Fitting a nanobody to a helical face of FAM136A

The site on Protein FAM136A from Panpulmonata posed a problem of mixed chemistry. Its helices presented aliphatic and aromatic side chains among glutamines and charged residues, so a binder had to cover nonpolar surface while leaving the polar groups either partnered or in water. No experimental data stand behind this account, in which structures and outcomes alike are predictions.

Target sequence: MVNTLDMECLRKMQFDMYHCNAKCCENSNASLEDVQKCIDECSKDVIRAQTYLQNEIEIFQNRLQRCAMTCQDRLRDALPTKPTEREVELGRTTLERCVIDCAFSHVDLVPGLTKKMLETLKNKHYA

Starting nanobody: QVQLQESGGGLVQAGGSLRLSCAASGSLSDANPTGWYRQAPGKQREFVAISLFGVPIYAGSVKGRFTISRDNAKNTVYLQMNSLEPEDTAVYYCNVIIGRRRYWGQGTQVTVSA

Folding the sequences together gives this model.
Amino acid sequence: MVNTLDMECLRKMQFDMYHCNAKCCENSNASLEDVQKCIDECSKDVIRAQTYLQNEIEIFQNRLQRCAMTCQDRLRDALPTKPTEREVELGRTTLERCVIDCAFSHVDLVPGLTKKMLETLKNKHYA
Amino acid sequence: QVQLQESGGGLVQAGGSLRLSCAASGSLSDANPTGWYRQAPGKQREFVAISLFGVPIYAGSVKGRFTISRDNAKNTVYLQMNSLEPEDTAVYYCNVIIGRRRYWGQGTQVTVSA
Repeated sequence: MVNTLDMECLRKMQFDMYHCNAKCCENSNASLEDVQKCIDECSKDVIRAQTYLQNEIEIFQNRLQRCAMTCQDRLRDALPTKPTEREVELGRTTLERCVIDCAFSHVDLVPGLTKKMLETLKNKHYA
Repeated sequence: QVQLQESGGGLVQAGGSLRLSCAASGSLSDANPTGWYRQAPGKQREFVAISLFGVPIYAGSVKGRFTISRDNAKNTVYLQMNSLEPEDTAVYYCNVIIGRRRYWGQGTQVTVSA
């Protein structure tokens, strides 16, 4: 996901931003304030794109965390207050299986999410 | 065809810390989940920590003491183990899942003395 978004879109935006920054510094007669305003304007698109991506990644991670928390809650509900060593081992195995199932159920969404995020970045519909 | 090699195990006194490393022979960019498992003498291999797209899940016995992390640039998964107890004595195995295939390391021995 992140590597695809970097290679397809973000790397070029960063290159353009740094190129723009360099042009801001070419005028040796500009005030410090004018140069800083120029630089801030160069960064605007990159900052907006990064914010959009960060928010979308956080939403995806929060879904995974909720899935994993459900697994942990099910284990807590299934174990007695003072579980035997065998009950602890079985519970740990059940938790692992539940967590791996969370991974597989969400991993299939990654290609579609990546494509949607990439299209949003290229069309600049995040603003 | 990913090969995994653990390092950083050893002998440590109770209350001590160790950091395990798991170096991969190839890219871990598509590896999810990644994790650490352990096997004590006479017991089954059990999960210790699993990372799902950066979301960590810990076994109850290690929560708050252990921290899983990874460095994709170095193709390495880490386990920081703090406040070690004699019950943490085991062979620790790195595990990654790529394309629904599970890959295991050879294991590293961790021994915690009282």

Both chains are numbered sequentially, without an antibody numbering scheme. The nanobody initially met the target through all three CDR loops and its framework, where binder Y37 hydrogen-bonded to target E96, F47 lay against target L95, and E46 paired with target R92. Each variant was built on the current lead, initially the starting design, and compared with it.

The first variant was I50P+G54S, in CDR2. Binder I50 had grazed target E96, V99 and I100, and G54 had brushed target Q61. Our model suggested that the pair greatly hindered recognition of the target. No reliable pose emerged. Such light contacts explain little, but proline may have disturbed the strand entering the loop, or serine a turn that needed glycine.

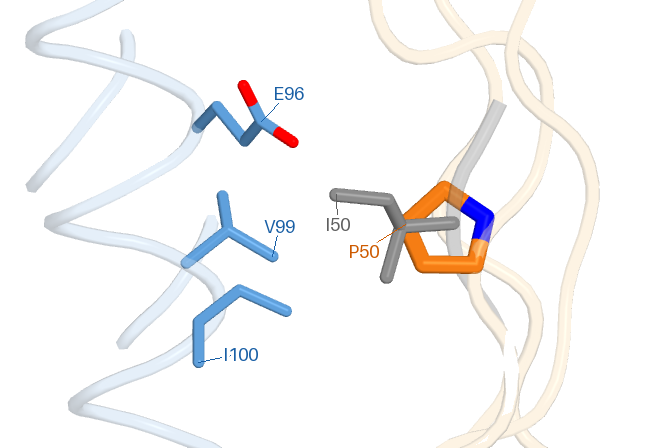
I50P beside target E96, V99 and I100, with the old side chain gray, the new one orange and target residues blue. These views use one predicted model apiece and draw its polar contacts as dashes; the text goes by what most predictions agree on, which may be fewer bonds.

L52D+G54A altered the same loop, where binder L52 rested on target A103 and G54 skimmed target Q61. The predicted outcome was a large loss of affinity. The complex could not be placed with confidence. Burying a carboxylate against nonpolar surface was a plausible cost, although the loss of glycine may also have mattered.

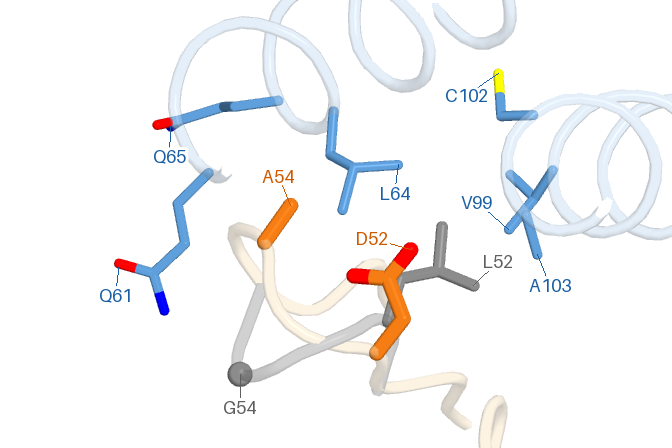
L52D+G54A laid onto the earlier pose, near target Q61, L64, V99 and A103.

F53L replaced the CDR2 phenylalanine that sat among target F60, L64, V107 and V110 and made a backbone hydrogen bond with target Q61. Applied to the current lead, it disfavored binding in the model. Leucine kept that bond but packed only against F60, and binder P33 lost its contact with target A103. In this setting, the smaller side chain apparently filled the hydrophobic patch less well.

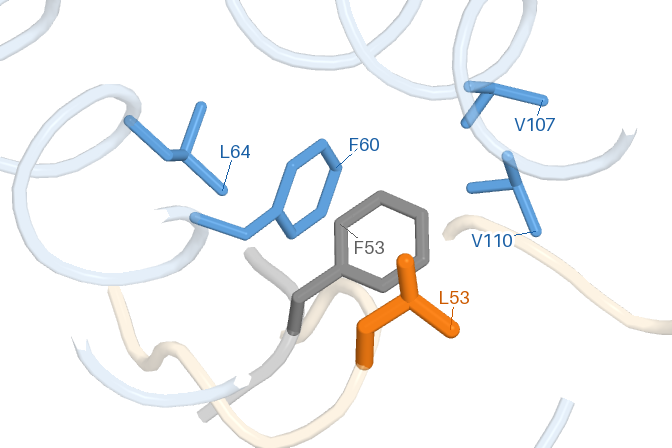
F53L among target F60, L64, V107 and V110.

L52Y+R102N changed the binder leucine on target A103 and the CDR3 arginine that formed a salt bridge with target E96. The variant was predicted to underperform the current lead by a wide margin. It had no dependable pose. Tyrosine may have been too bulky, and asparagine could not supply the charge pair, but their effects were not separated.

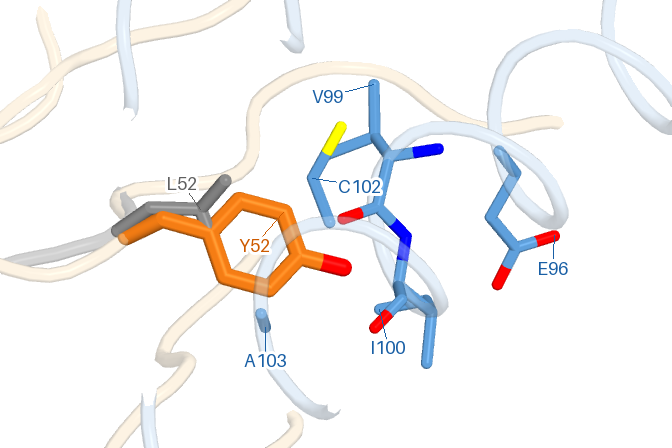
L52Y laid onto the earlier pose, near target E96, V99, I100 and A103.

P33Q+G54P replaced the CDR1 proline lying on target A103 and the CDR2 glycine at the edge of target Q61. It yielded a much looser predicted binder. With no credible complex to inspect, the likely causes were a polar amide facing nonpolar surface, a rigid proline in the CDR2 turn, or both.

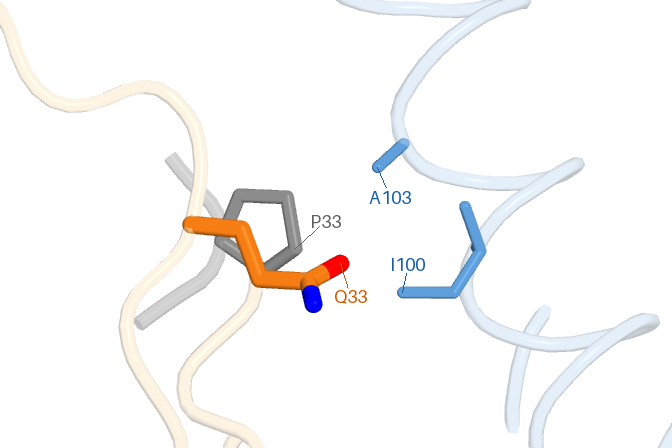
P33Q laid onto the earlier pose, beside target I100 and A103.

I50P+R102K combined swaps at binder I50, lightly touching target E96, V99 and I100, and binder R102, paired with E96. This was likely a major setback for predicted binding. No pose was convincing. Lysine preserved the charge, which cast suspicion on the proline shared with the first variant, though neither swap was tested alone.

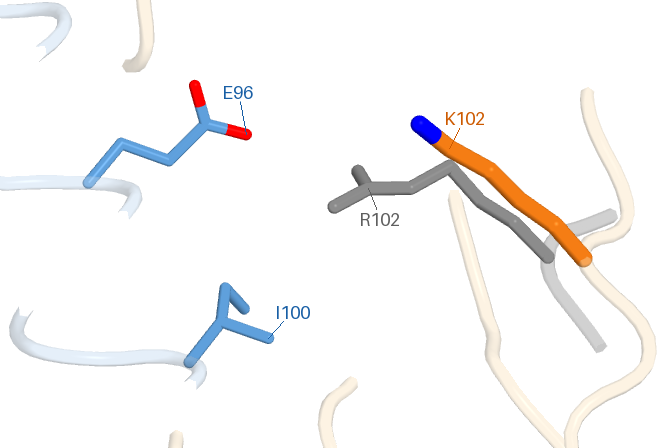
R102K laid onto the earlier pose, beside target E96 and I100.

P33I changed only the CDR1 proline on target A103. Our model suggested that it enhanced recognition of the target. Isoleucine reached target F104 as well as A103, and binder I50 now packed against target I100. A larger, branched hydrocarbon probably covered this nonpolar stretch of helix more fully. The variant became the current lead.

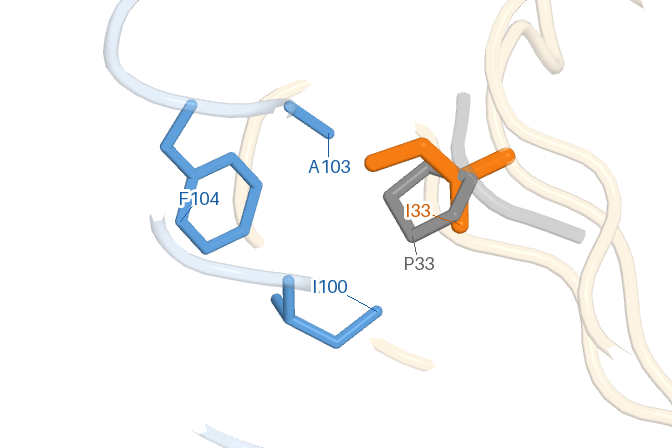
P33I beside target I100, A103 and F104.

L52Q+I57V changed two CDR2 residues: binder L52, now against target V99 and A103, and I57, against target A68 and V99. The prediction was essentially no change in affinity. Glutamine stayed on A103 and hydrogen-bonded to the backbone of V99, while valine kept V99 but lost A68. The new bond may have offset the lost packing. Neither swap was carried forward.

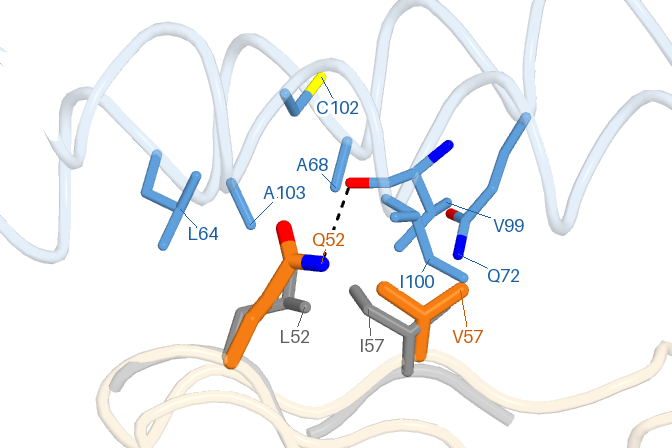
L52Q+I57V near target A68, V99 and A103.

F53P replaced the binder ring that contacted target F60, L64, V107 and V110, at the position bonded to target Q61. Applied to the current lead, it was computed to disfavor binding. Proline retained only L64 and lost the backbone bond. Binder L52 and V55 gained contact with L64, but V55 left Q61. In the framework, binder S61 lost a hydrogen bond to target R92, while binder R38 no longer sat near that like charge. Proline was probably too short for the patch, and it has no backbone NH to donate.

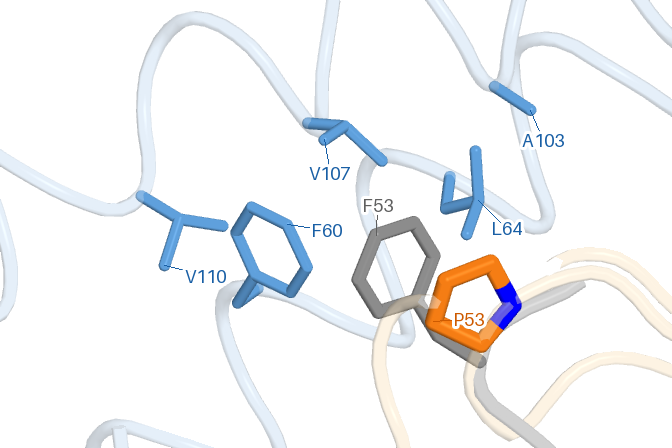
F53P among target F60, L64, V107 and V110.

R100D reversed the charge of a CDR3 arginine that lay against target F104 and formed a salt bridge with target D108. Its predicted standing was far below the current lead. No trustworthy pose remained. Aspartate would have faced another carboxylate and lacked the long side chain that covered F104, so this single swap argued for the arginine's charge, its reach or both.

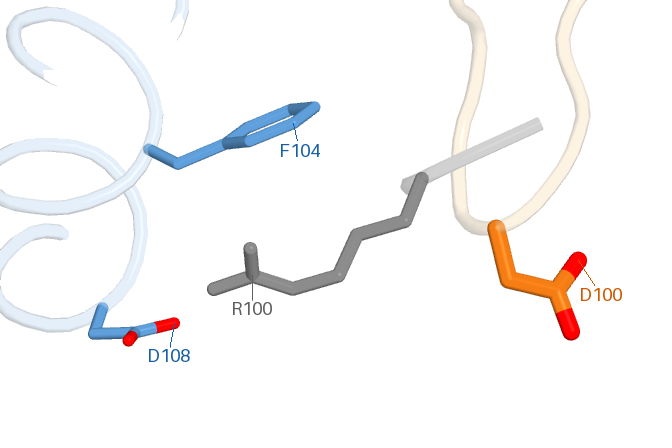
R100D laid onto the earlier pose, beside target F104 and D108.

R101Q changed the neighboring CDR3 arginine, which had no persistent contact with the target. It yielded a predicted binder about equivalent to the current lead. Glutamine made no lasting contact either, suggesting that this position lay outside the interface. The swap was not kept.

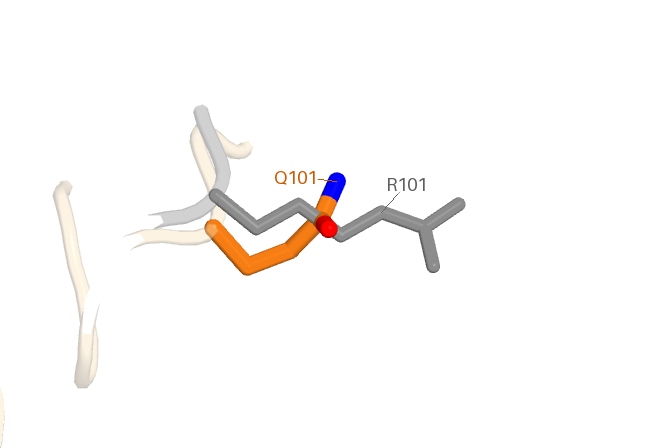
R101Q, with no target residue close enough to be drawn.

L52D+I57E put acids in place of binder L52, on target V99 and A103, and binder I57, on target A68 and V99. The model rated it a severe setback. The nanobody took a different pose, with D52 against target L90 and hydrogen-bonded to target T94, and E57 also against L90. The original nonpolar surface presumably could not accommodate the charges, and the new contacts did not compensate.

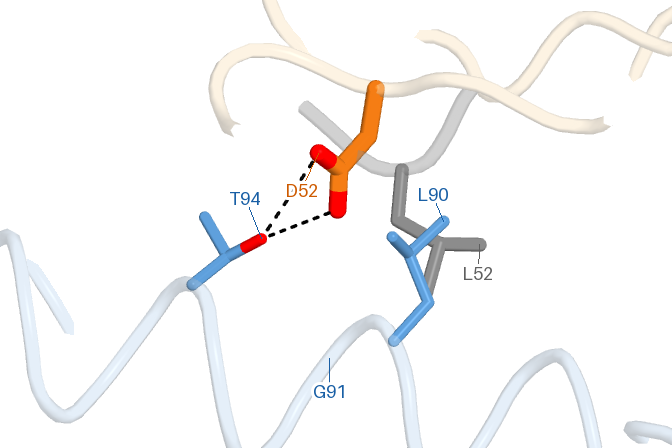
L52D near target L90, G91 and T94, with the old binder laid onto the new pose.

L52A+F53L shrank adjacent CDR2 residues: binder L52, on target V99 and A103, and F53, among target F60, L64, V107 and V110. Our model suggested that the pair improved recognition of the target. Alanine touched only A103, but leucine kept all of the phenylalanine's partners, including the backbone bond to target Q61, and added target H106. Binder V55 gained target L64, while binder S61 lost its bond to target R92 and binder R38 was no longer near that charge.

F53L alone had scored below the starting design, so context mattered. The smaller residue at 52 may have let the loop settle closer, although P33I was also present by then. Both swaps joined the current lead.

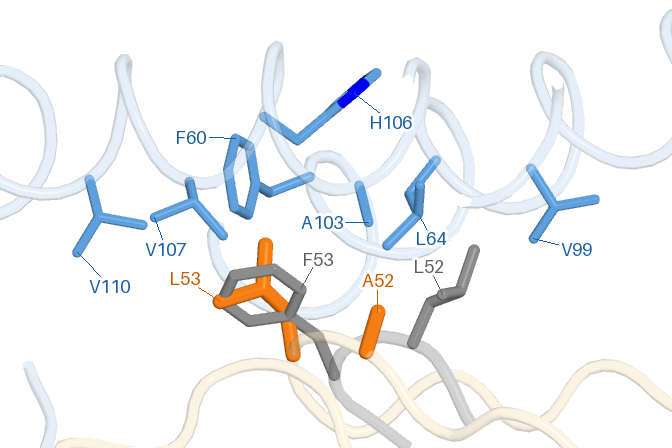
L52A+F53L among target F60, L64, A103, H106, V107 and V110.

L53R+I57K placed positive charges at binder L53, in the patch around target F60, L64 and V107, and at I57, on target A68 and V99. The predicted outcome was a steep loss of affinity. The model found no secure pose. Both charges would have had to shed water against largely nonpolar partners, and either could have been responsible.

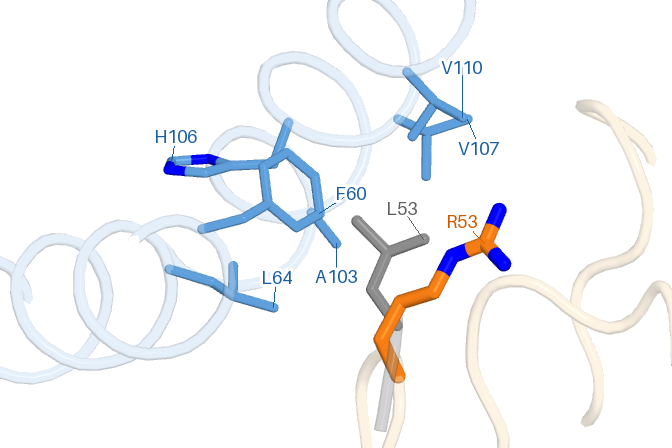
L53R among target F60, L64, H106, V107 and V110.

V55P+R100Q changed binder V55, which lay on target Q61, L64 and Q65, and binder R100, which engaged target F104 and D108. Applied to the current lead, it strongly disfavored predicted binding. The pose was unresolved. Losing the salt bridge was consistent with the R100D result, but proline may also have distorted CDR2.

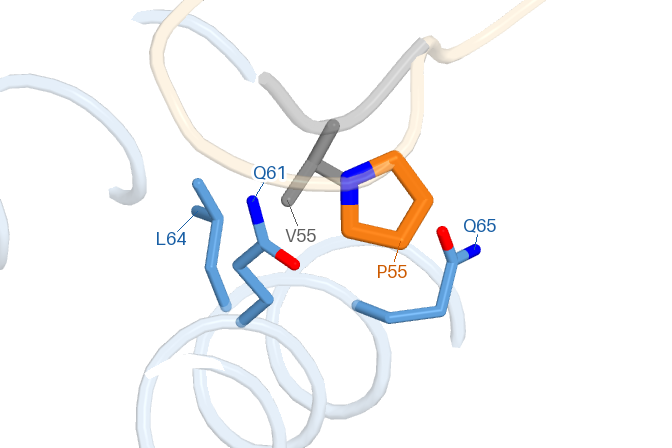
V55P laid onto the earlier pose, beside target Q61, L64 and Q65.

N32D+I97F changed binder N32 in CDR1, against target V107, and I97 in CDR3, then against target F104. It was predicted to outperform the current lead. Aspartate kept the V107 contact, while phenylalanine covered target I100 as well as F104. The broader ring offered a plausible explanation, but neither swap was isolated. Both were kept.

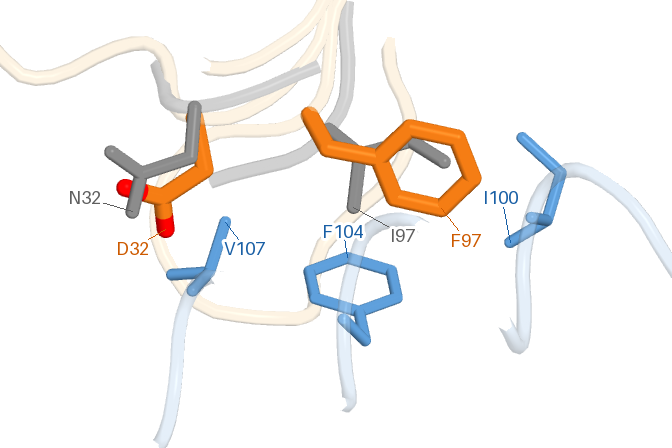
N32D+I97F beside target I100, F104 and V107.

That variant was the best overall. It carried N32D+P33I+L52A+F53L+I97F and was predicted to bind far better than the start, with a confidently modelled interface.

Final nanobody: QVQLQESGGGLVQAGGSLRLSCAASGSLSDADITGWYRQAPGKQREFVAISALGVPIYAGSVKGRFTISRDNAKNTVYLQMNSLEPEDTAVYYCNVFIGRRRYWGQGTQVTVSA

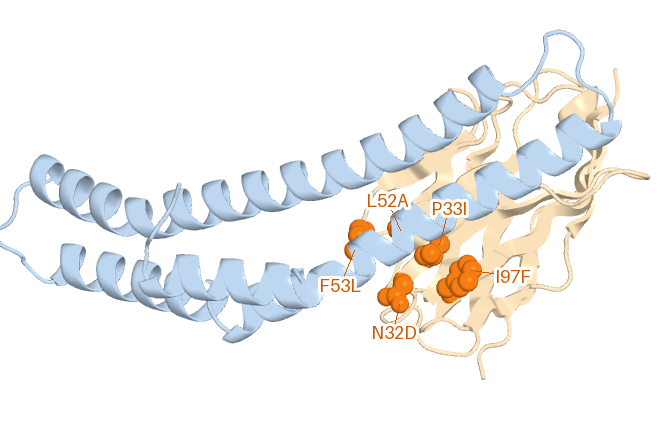
The final complex, with the target pale blue, the binder pale orange and side chains differing from the start as orange spheres.

The predictions favored hydrophobic coverage along the target helices. Binder I33 and F97 covered target I100 and F104, with I33 also on A103. Binder 53 needed a sizeable nonpolar side chain for the patch around target F60, L64, V107 and V110, and leucine was favored there in a design that also had A52 and I33. Nonpolar binder I50, V55 and I57 extended the coverage to target V99, L64 and A68.

Around this core, the predictions favored keeping binder R100 opposite target D108. Binder R102 and Y37 on target E96, and binder E46 on target R92, also persisted, though their individual worth was not established, while binder 101 tolerated glutamine. The things to avoid were an acid at binder 100, charges at 52, 53 or 57, and proline in CDR2. Replacing binder G54 also accompanied large predicted losses. Apart from R100D and F53P, those warnings rested on paired swaps.